# DUF5329 nanobody: what makes a design better at this site?

Target, a bacterial DUF5329 domain-containing protein: MAPLFRAAFLWVLLTSPFPVAARHLAPVEEIEHLLVYIEQSGCAFIRNGREHSAAEARAHIEKKYSHVRDRVETAEEWIEYAAARSSLSGRPYRVLCNSAEMSSADWLRAELEKFRSE
Starting binder, a 124-residue nanobody: QVQLQESGGGLVQPGGSLRLSCAASGRTDGPADMGWFRQAPGKGREFVASIEAIDGKKDYTDSVKGRFTISRDNAKNTMYLQMNNLKPEDTATYYCARYDYRYGLNPSRRDLHWGQGTQVTVSS

Modelled complex:
């Protein structure tokens, strides 16, 4: 019976593979990176049809985050819960950089993927 | 659980006014975004107005700007929609909606709490 216990133990270790392609940073570090990315972007941010500065956008997103912090476990959740859209209307937040406009959520997800690959 | 009850709907002529109320009861002690949606016969439910808990900022769909005003009285747990200069196109069932930041679901799915609706009819 000893070989079965040893094989099961080794199998459990082998089923917990290292995620070599993805570095897992604490969600706080990833979120802080994204907040800095917003603030230093030089972009305009559009929320509910109104343009806001990068500093105003960071402040608003931080305020939303303060209300959901205990339920946010990942940077992806932070983007969805605090940075992606108006809670009621569902209108996506937009970013305008050098005349290019895109959803703020997609813009942040691209930076998150880039940050994790470095 | 939160429960939302709308009132103040009715029949009104074009150019008239109505004030809708949405009384919230139950779990209402956290910050919440609130708003109004409407659904005309044969159409989907569409956004009308909202007020954010974070900063009190208001948002309106374009067709009601300058005619509708959203407000809230936190002491009474009640939200209002003042509707002025009503048009036949405003005819719909109006629904109160609430997103509770502390107890709410994923906002990207727009998991809102809904009232039962109140009918607004603007005769042509």
């Amino acid at each position: 019976m000893a070989p079965l216990f040893r094989a099961a133990f080794l199998w459990v270790l082998l089923t917990s593979p290292f995620p070599v392609a993805a570095r897992h940073l604490a969600p706080v570090e990833e979120i802080e990176h994204l907040l800095v990315y917003i603030e230093q972007s030089g972009c305009a941010f559009i929320r509910n049809g109104r343009e806001h500065s990068a500093a105003e956008a960071r402040a608003h997103i931080e305020k939303k985050y303060s209300h959901v912090r205990d339920r946010v476990e990942t940077a992806e959740e932070w983007i969805e819960y605090a940075a992606a859209r108006s809670s009621l209307s569902g209108r996506p937040y937009r970013v305008l950089c050098n005349s290019a406009e895109m959803s703020s959520a997609d813009w942040l997800r691209a930076e998150l993927e880039k940050f994790r690959s470095e | 659980q939160v429960q939302l009850q709308e009132s103040g709907g009715g029949l009104v002529q074009p150019g008239g006014s109505l004030r809708l109320s949405c009384a919230a009861s139950g779990r209402t002690d956290g910050p919440a975004d609130m708003g109004w949606f409407r659904q005309a016969p044969g159409k989907g439910r569409e956004f009308v107005a909202s007020i954010e808990a974070i900063d009190g900022k208001k948002d309106y769909t374009d067709s009601v700007k300058g005619r509708f005003t959203i407000s809230r009285d936190n002491a009474k747990n009640t939200m209002y929609l003042q509707m002025n200069n009503l048009k036949p196109e405003d005819t719909a069932t109006y629904y109160c909606a609430r997103y509770d930041y502390r107890y709410g679901l994923n906002p990207s799915r727009r998991d809102l709490h809904w009232g039962q609706g109140t009918q607004v009819t603007v005769s042509s």

Residues are numbered straight along each chain as shown, not by an antibody scheme. The structures are computed models, and every binding outcome below is likewise a prediction drawn from a modeled interface score, not a measurement.

The target site has three parts. Helices supply His60, Lys63, Lys64, His67, Val68, Arg71, Glu80 and Tyr81. Strands supply Arg47, Arg50 and His52, and a loop running from Arg85 to Arg91 includes Ser87 and Leu88. So it is rich in positive charge, with a greasy spot at Leu88. In the starting model, the binder's CDR2 faces the arginines and the His60 helix, while CDR3 covers His67, Arg71, Tyr81 and Ser87. Each mutant is compared with the template, meaning the best design so far.

## 1. Y99H and S108D

Both mutations are in CDR3. Tyr99 rests against the target's Ser87, and Ser108 hydrogen-bonds to the target's Glu80. The Y99H/S108D variant is set against the template, and its predicted binding is found to be inferior. His99 stays on Ser87 and adds a hydrogen bond, but Asp108 has no steady contact. A likely reason is that Asp108 puts a negative charge near Glu80, though the pair was not separated. The template stays.

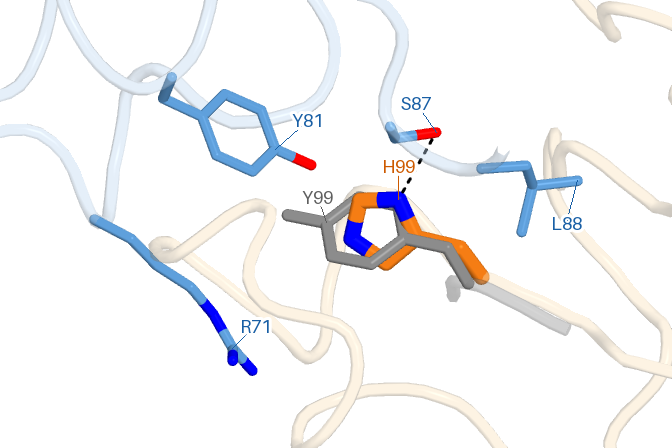
Y99H near target residues Arg71, Tyr81, Ser87 and Leu88, with the old side chain in gray, the new one in orange and the target in blue. These views use one predicted model apiece and draw its polar contacts as dashes; the description keeps to bonds found in a majority of the models.

## 2. I54Y

Ile54, in CDR2, packs against the target's Lys63, Lys64 and His67. The verdict on I54Y is reduced binding, as predicted. Tyr54 keeps Lys63 and His67 but loses Lys64, and nearby Asp55 loses its salt bridge with the target's Arg47. The bulkier ring probably fits less well than the compact isoleucine. The template stays.

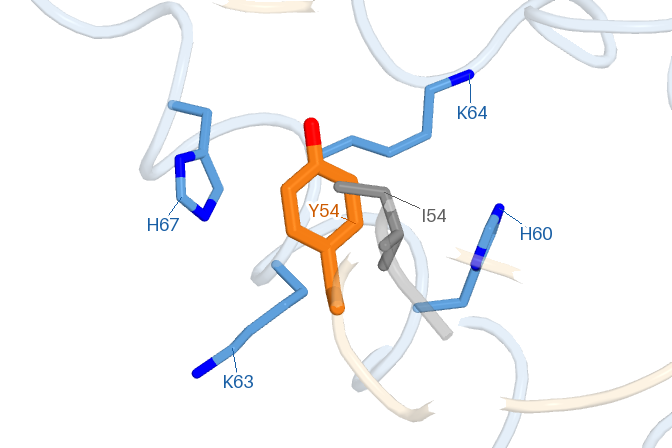
I54Y beside target residues His60, Lys63, Lys64 and His67.

## 3. D55N and D59N

These two CDR2 aspartates both form salt bridges: Asp55 with the target's Arg47, and Asp59 with its Arg91. Asp59 also packs on the target's Asn48. With D55N and D59N in place, the target is expected to be engaged far worse than by the template. Asn55 only grazes Arg47, and Asn59 keeps Asn48 alone. Asparagine is close in size but uncharged, so the lost charge pairing is the likely cause, with the two shares unknown. The template stays.

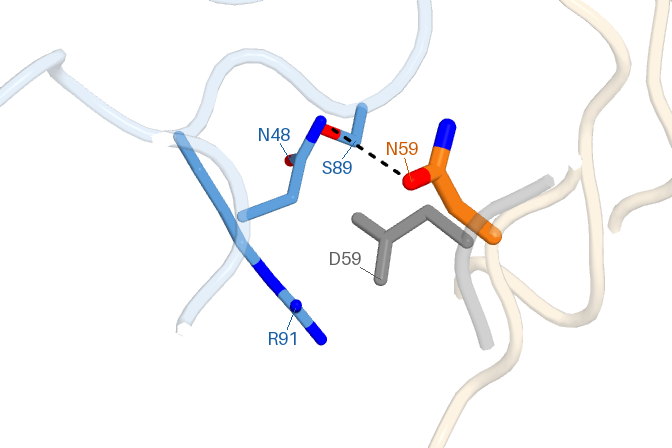
D59N alongside target residues Asn48, Ser89 and Arg91.

## 4. I54E

Back to Ile54 and its contacts with Lys63, Lys64 and His67, this time with an acid. The I54E variant is set against the template, and its binding is predicted to be inferior. Glu54 still touches Lys63 and His67, but the binder's Glu52 loses its salt bridge with Arg47. Opposite charge near two lysines sounds attractive, yet it doesn't pay here, perhaps because a charged group gives up isoleucine's greasy packing. The template stays.

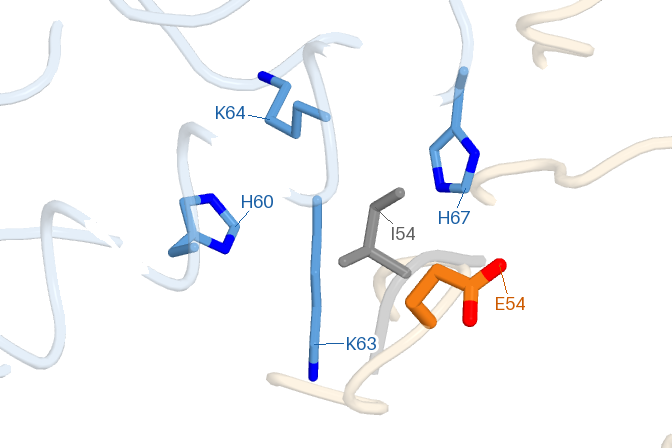
I54E beside target residues His60, Lys63, Lys64 and His67.

## 5. D55S

This mutant changes Asp55 alone, the partner of the target's Arg47. The verdict on D55S is strongly reduced binding, by prediction. Ser55 makes only a glancing contact with His60, and Glu52 loses both its Arg47 salt bridge and its His60 hydrogen bond. Serine is short and uncharged, so it can't replace the salt bridge. The template stays.

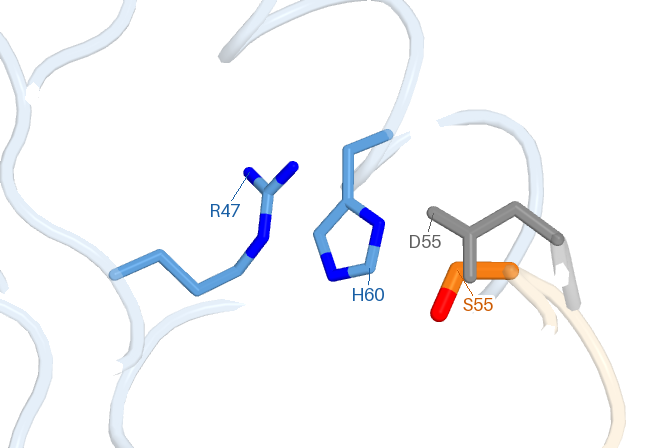
D55S with target residues Arg47 and His60.

## 6. G104L

Gly104, in CDR3, has no side chain to offer, but its backbone hydrogen-bonds to the target's Arg71. With G104L in place, the target is predicted to be engaged worse than by the template. Leu104 does pack on Arg71 and Tyr81, but the backbone bond goes, as does Ser108's hydrogen bond to Glu80. The added bulk probably disturbs the close backbone approach. The template stays.

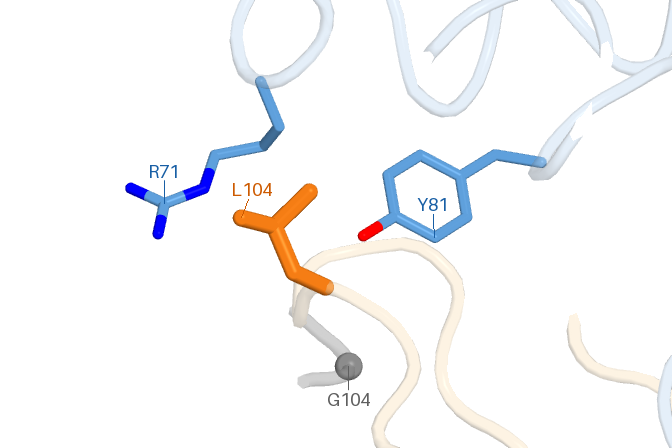
G104L near target residues Arg71 and Tyr81, with the old binder laid onto the new pose.

## 7. Y101H

Tyr101, in CDR3, packs on the target's Lys64 and His67, and its backbone hydrogen-bonds to Arg71. The Y101H variant is set against the template, and its predicted binding is found to be indistinguishable. His101 keeps His67, loses Lys64, and swaps the Arg71 bond for hydrogen bonds to Tyr81 from both backbone and side chain. Histidine is also aromatic and polar, so gains and losses may simply cancel. With nothing gained overall, the template stays.

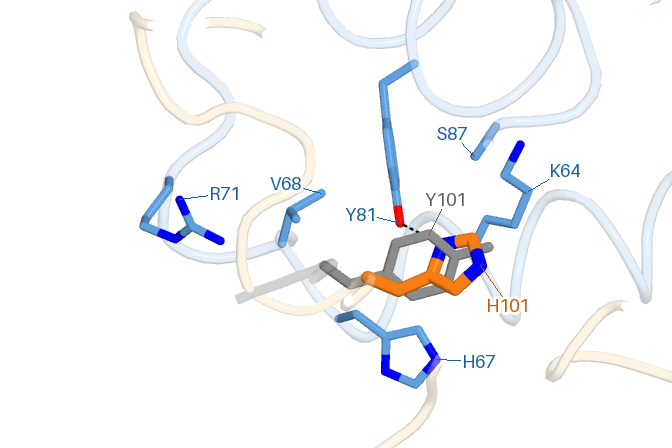
Y101H among target residues Lys64, His67, Val68, Arg71, Tyr81 and Ser87.

## 8. D55N and L105Y

Asp55 holds its Arg47 salt bridge, while Leu105, in CDR3, makes only slight contact with the target's Arg71. The verdict on D55N with L105Y is reduced binding, again a prediction. Asn55 merely brushes Arg47 and His60, and Tyr105 gains no more than light touches on Arg71 and Tyr81. The missing charge at 55 is the likelier culprit, given what D55S does alone, but this pair can't prove it. The template stays.

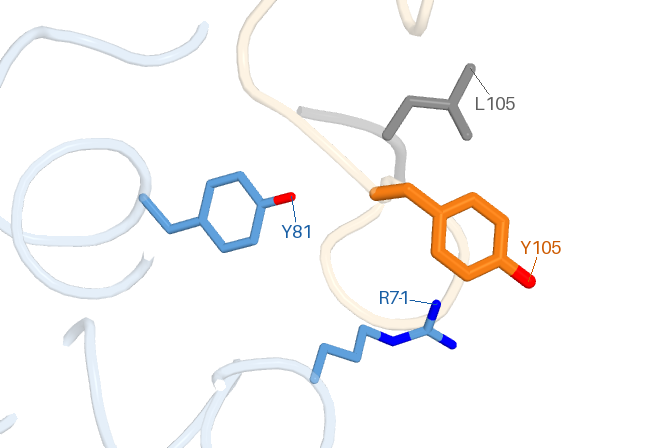
L105Y near target residues Arg71 and Tyr81.

## 9. E52D

Glu52, in CDR2, forms a salt bridge with the target's Arg47 and a hydrogen bond to His60. With E52D in place, the target is predicted to be engaged better than by the template. Asp52 keeps the His60 bond but gives up the Arg47 salt bridge. Around it, Ile54 and Asp55 now pack on His60, and Lys57 on Arg50. The shorter acid may let CDR2 settle closer to His60, although the contact list, with its losses, doesn't fully explain the gain. E52D is carried forward in the new template.

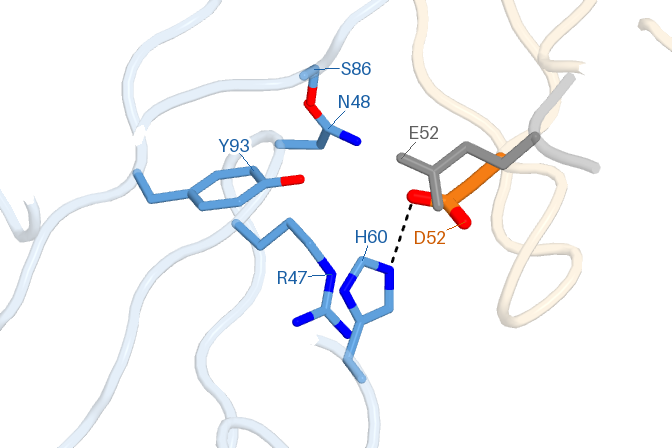
E52D with target residues Arg47, Asn48, His60, Ser86 and Tyr93.

## 10. N106P and L112F

Asn106, in CDR3, only skims the target's Tyr81, and Leu112 packs on its Leu88. The N106P/L112F variant is set against the template, and its predicted binding is found to be superior. Pro106 packs on Glu80 and Tyr81, and Phe112 covers both Ser87 and Leu88. Larger nonpolar surface at the greasy spot is a plausible reason, but the two mutations can't be told apart. Both join the template.

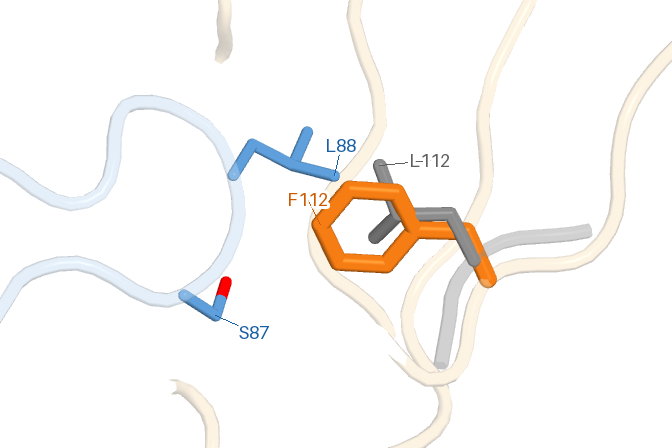
L112F against target residues Ser87 and Leu88.

## 11. Y99L

Tyr99 still packs on Ser87 in the new template. The verdict on Y99L is strongly reduced binding, in the model's prediction. Leu99 touches Ser87 and even adds Leu88, yet the backbone hydrogen bonds from Tyr101 and Gly104 to Arg71 disappear. Losing a polar aromatic ring may unsettle CDR3, but the local contacts alone don't account for so large a drop. The template stays.

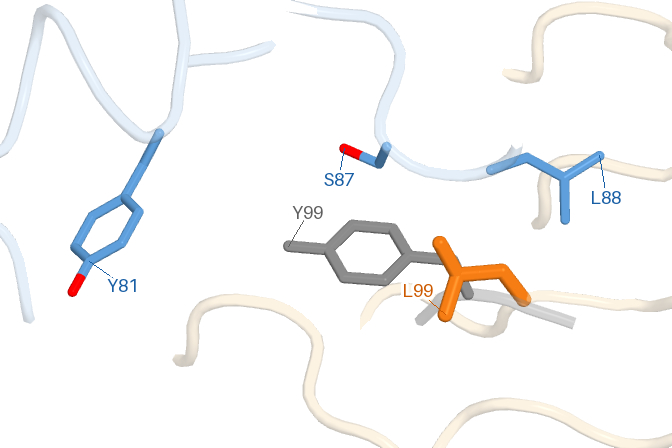
Y99L near target residues Tyr81, Ser87 and Leu88.

## 12. D52E, K57R, R102P and F112L

Two of these mutations restore starting residues, at 52 and 112. In the template, Asp52 bonds to His60, Lys57 packs on Arg50, the backbone of Arg102 bonds to Arg71, and Phe112 covers Ser87 and Leu88. With all four in place, the target is predicted to be engaged far worse than by the template. Glu52 regains the Arg47 salt bridge, but Arg57 sits among the like charges of Arg47 and Arg50, Pro102 loses its backbone bond, and Leu112 scarcely reaches Leu88. Smaller nonpolar cover at 112 may contribute, but no single mutation can be blamed. The template stays.

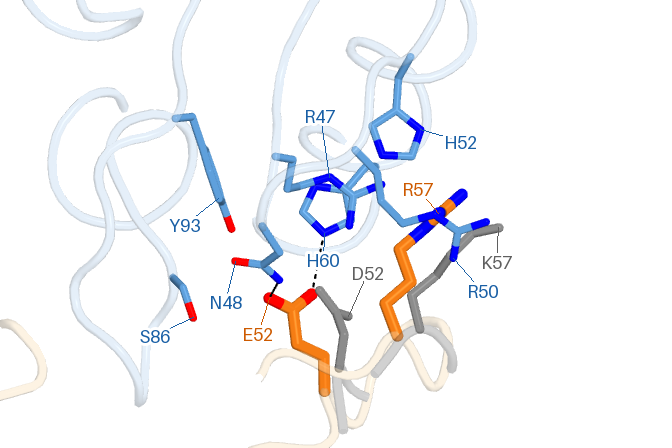
K57R and D52E among target residues Arg47, Asn48, Arg50, His52, His60, Ser86 and Tyr93.

## 13. I54F, Y99K, Y101W and P107R

Ile54 now packs on His60, Lys63 and Lys64; Tyr99 on Ser87; Tyr101 on Lys64 and His67; and Pro107, in CDR3, on Tyr81, Arg85 and Ser87. The I54F/Y99K/Y101W/P107R variant is set against the template, and its binding is predicted to be inferior. Phe54 and Trp101 still pack well, with Trp101 adding Val68, but Lys99 hardly meets Ser87, and Arg107 keeps only Tyr81. Adding positive charge to an already positive site is a likely handicap, though the mutations aren't separated. The template stays.

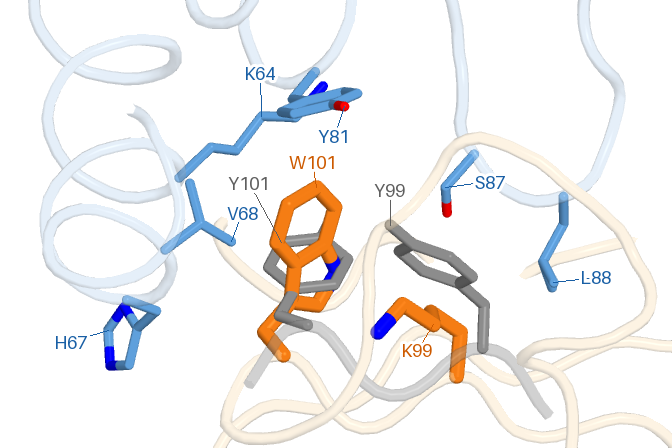
Y101W and Y99K among target residues Lys64, His67, Val68, Tyr81, Ser87 and Leu88.

## 14. Y101Q and P107Y

The same two CDR3 positions change again: Tyr101 on Lys64 and His67, and Pro107 on Tyr81, Arg85 and Ser87. The verdict on Y101Q with P107Y is strongly reduced binding, as computed. Gln101 keeps only Lys64 and loses the backbone bond to Arg71, while Tyr107 barely meets Tyr81. Glutamine has no aromatic ring to lay against His67, which may be part of the story. The template stays.

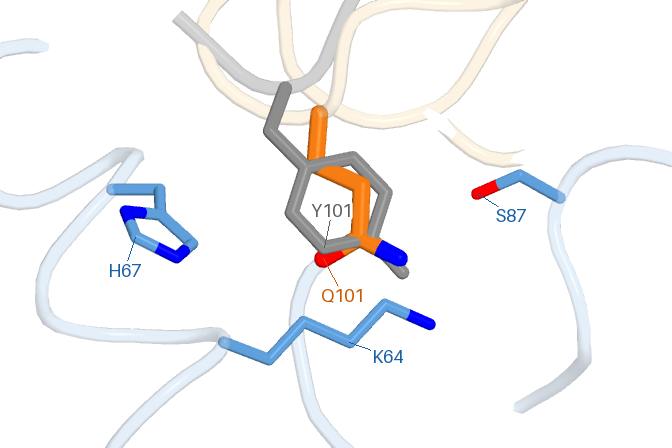
Y101Q near target residues Lys64, His67 and Ser87.

## 15. D59W

Asp59 packs on Asn48 and pairs with Arg91, and here it changes alone. With D59W in place, the target is predicted to be engaged worse than by the template. Trp59 spreads over Arg47, Asn48 and Arg50, but the salt bridge with Arg91 is gone. More surface apparently doesn't make up for the lost negative charge. The template stays.

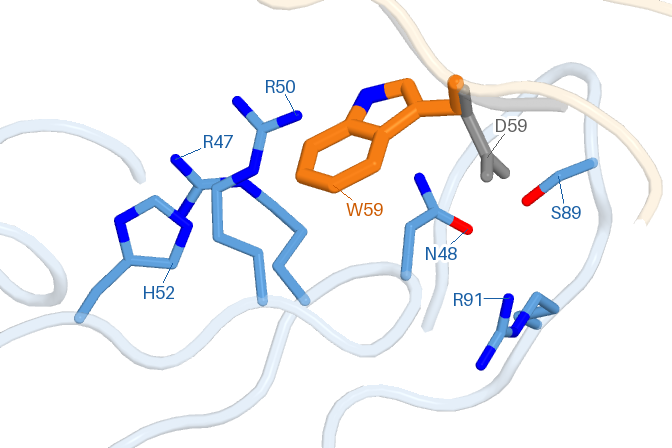
D59W among target residues Arg47, Asn48, Arg50, His52, Ser89 and Arg91.

## 16. K58T, Y99H, Y103D and P107G

Lys58, in CDR2, bonds to Arg50 through its backbone. In CDR3, Tyr99 packs on Ser87, Tyr103 only brushes Arg71, and Pro107 packs on Tyr81, Arg85 and Ser87. The K58T/Y99H/Y103D/P107G variant is set against the template, and its predicted binding is found to be superior. Thr58 adds a side-chain hydrogen bond to Arg50, His99 stays on Ser87, the backbone of Asp103 bonds to Arg71, and Gly107 forms a backbone-to-backbone hydrogen bond with Ser87. Glycine's small size may allow that close approach, but the credit belongs to the set. All four are carried forward.

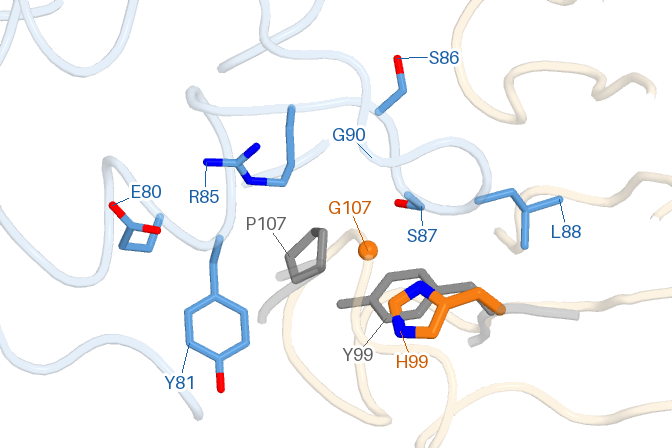
P107G and Y99H among target residues Glu80, Tyr81, Arg85, Ser86, Ser87, Leu88 and Gly90.

## The best design and what this target wants

The last mutant is the overall best, predicted to bind far better than the starting design. It carries E52D, K58T, Y99H, Y103D, N106P, P107G and L112F.

Final binder: QVQLQESGGGLVQPGGSLRLSCAASGRTDGPADMGWFRQAPGKGREFVASIDAIDGKTDYTDSVKGRFTISRDNAKNTMYLQMNNLKPEDTATYYCARHDYRDGLPGSRRDFHWGQGTQVTVSS

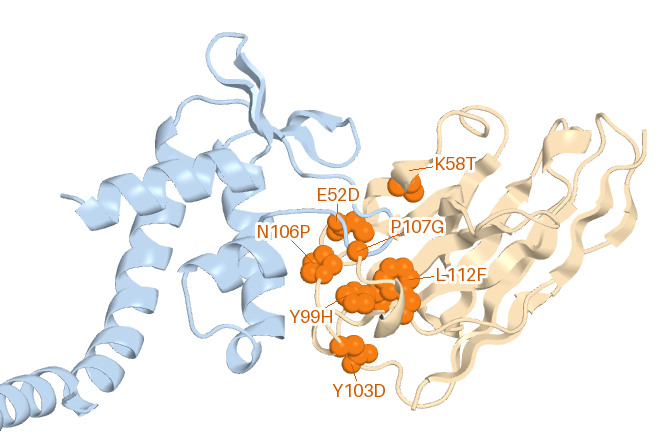
The whole final complex, target in pale blue and binder in pale orange, with the side chains that differ from the start as orange spheres.

The predictions favor negative charge in CDR2, facing the target's arginines. Keep aspartate at 55 for Arg47: serine alone costs a lot, and asparagine appears only in losing pairs. Keep aspartate at 59 for Arg91, since even a large tryptophan does worse. At 52, aspartate beats glutamate when tested alone, so the longer salt bridge isn't the better choice. Position 54 favors compact, greasy isoleucine over tyrosine or glutamate; phenylalanine fails only in a group, so that case stays open.

In CDR3, position 101 seems to want an aromatic ring on His67: histidine matches tyrosine, while glutamine and tryptophan fall short only in combinations. Position 99 should not be leucine. Histidine there sits in one losing set and one winning set, so it is tolerated but unproven as a gain. Leave glycine at 104, where leucine bulk hurts. Phenylalanine at 112 over Leu88 and proline at 106 on Tyr81 look good but arrive together, as do threonine at 58, aspartate at 103 and glycine at 107.

What to avoid, then, is neutralizing the CDR2 aspartates, crowding Gly104, or trading a well-fitted contact for sheer size. Extra positive charge facing the arginines also looks unwise, though it was only tried in mixed sets.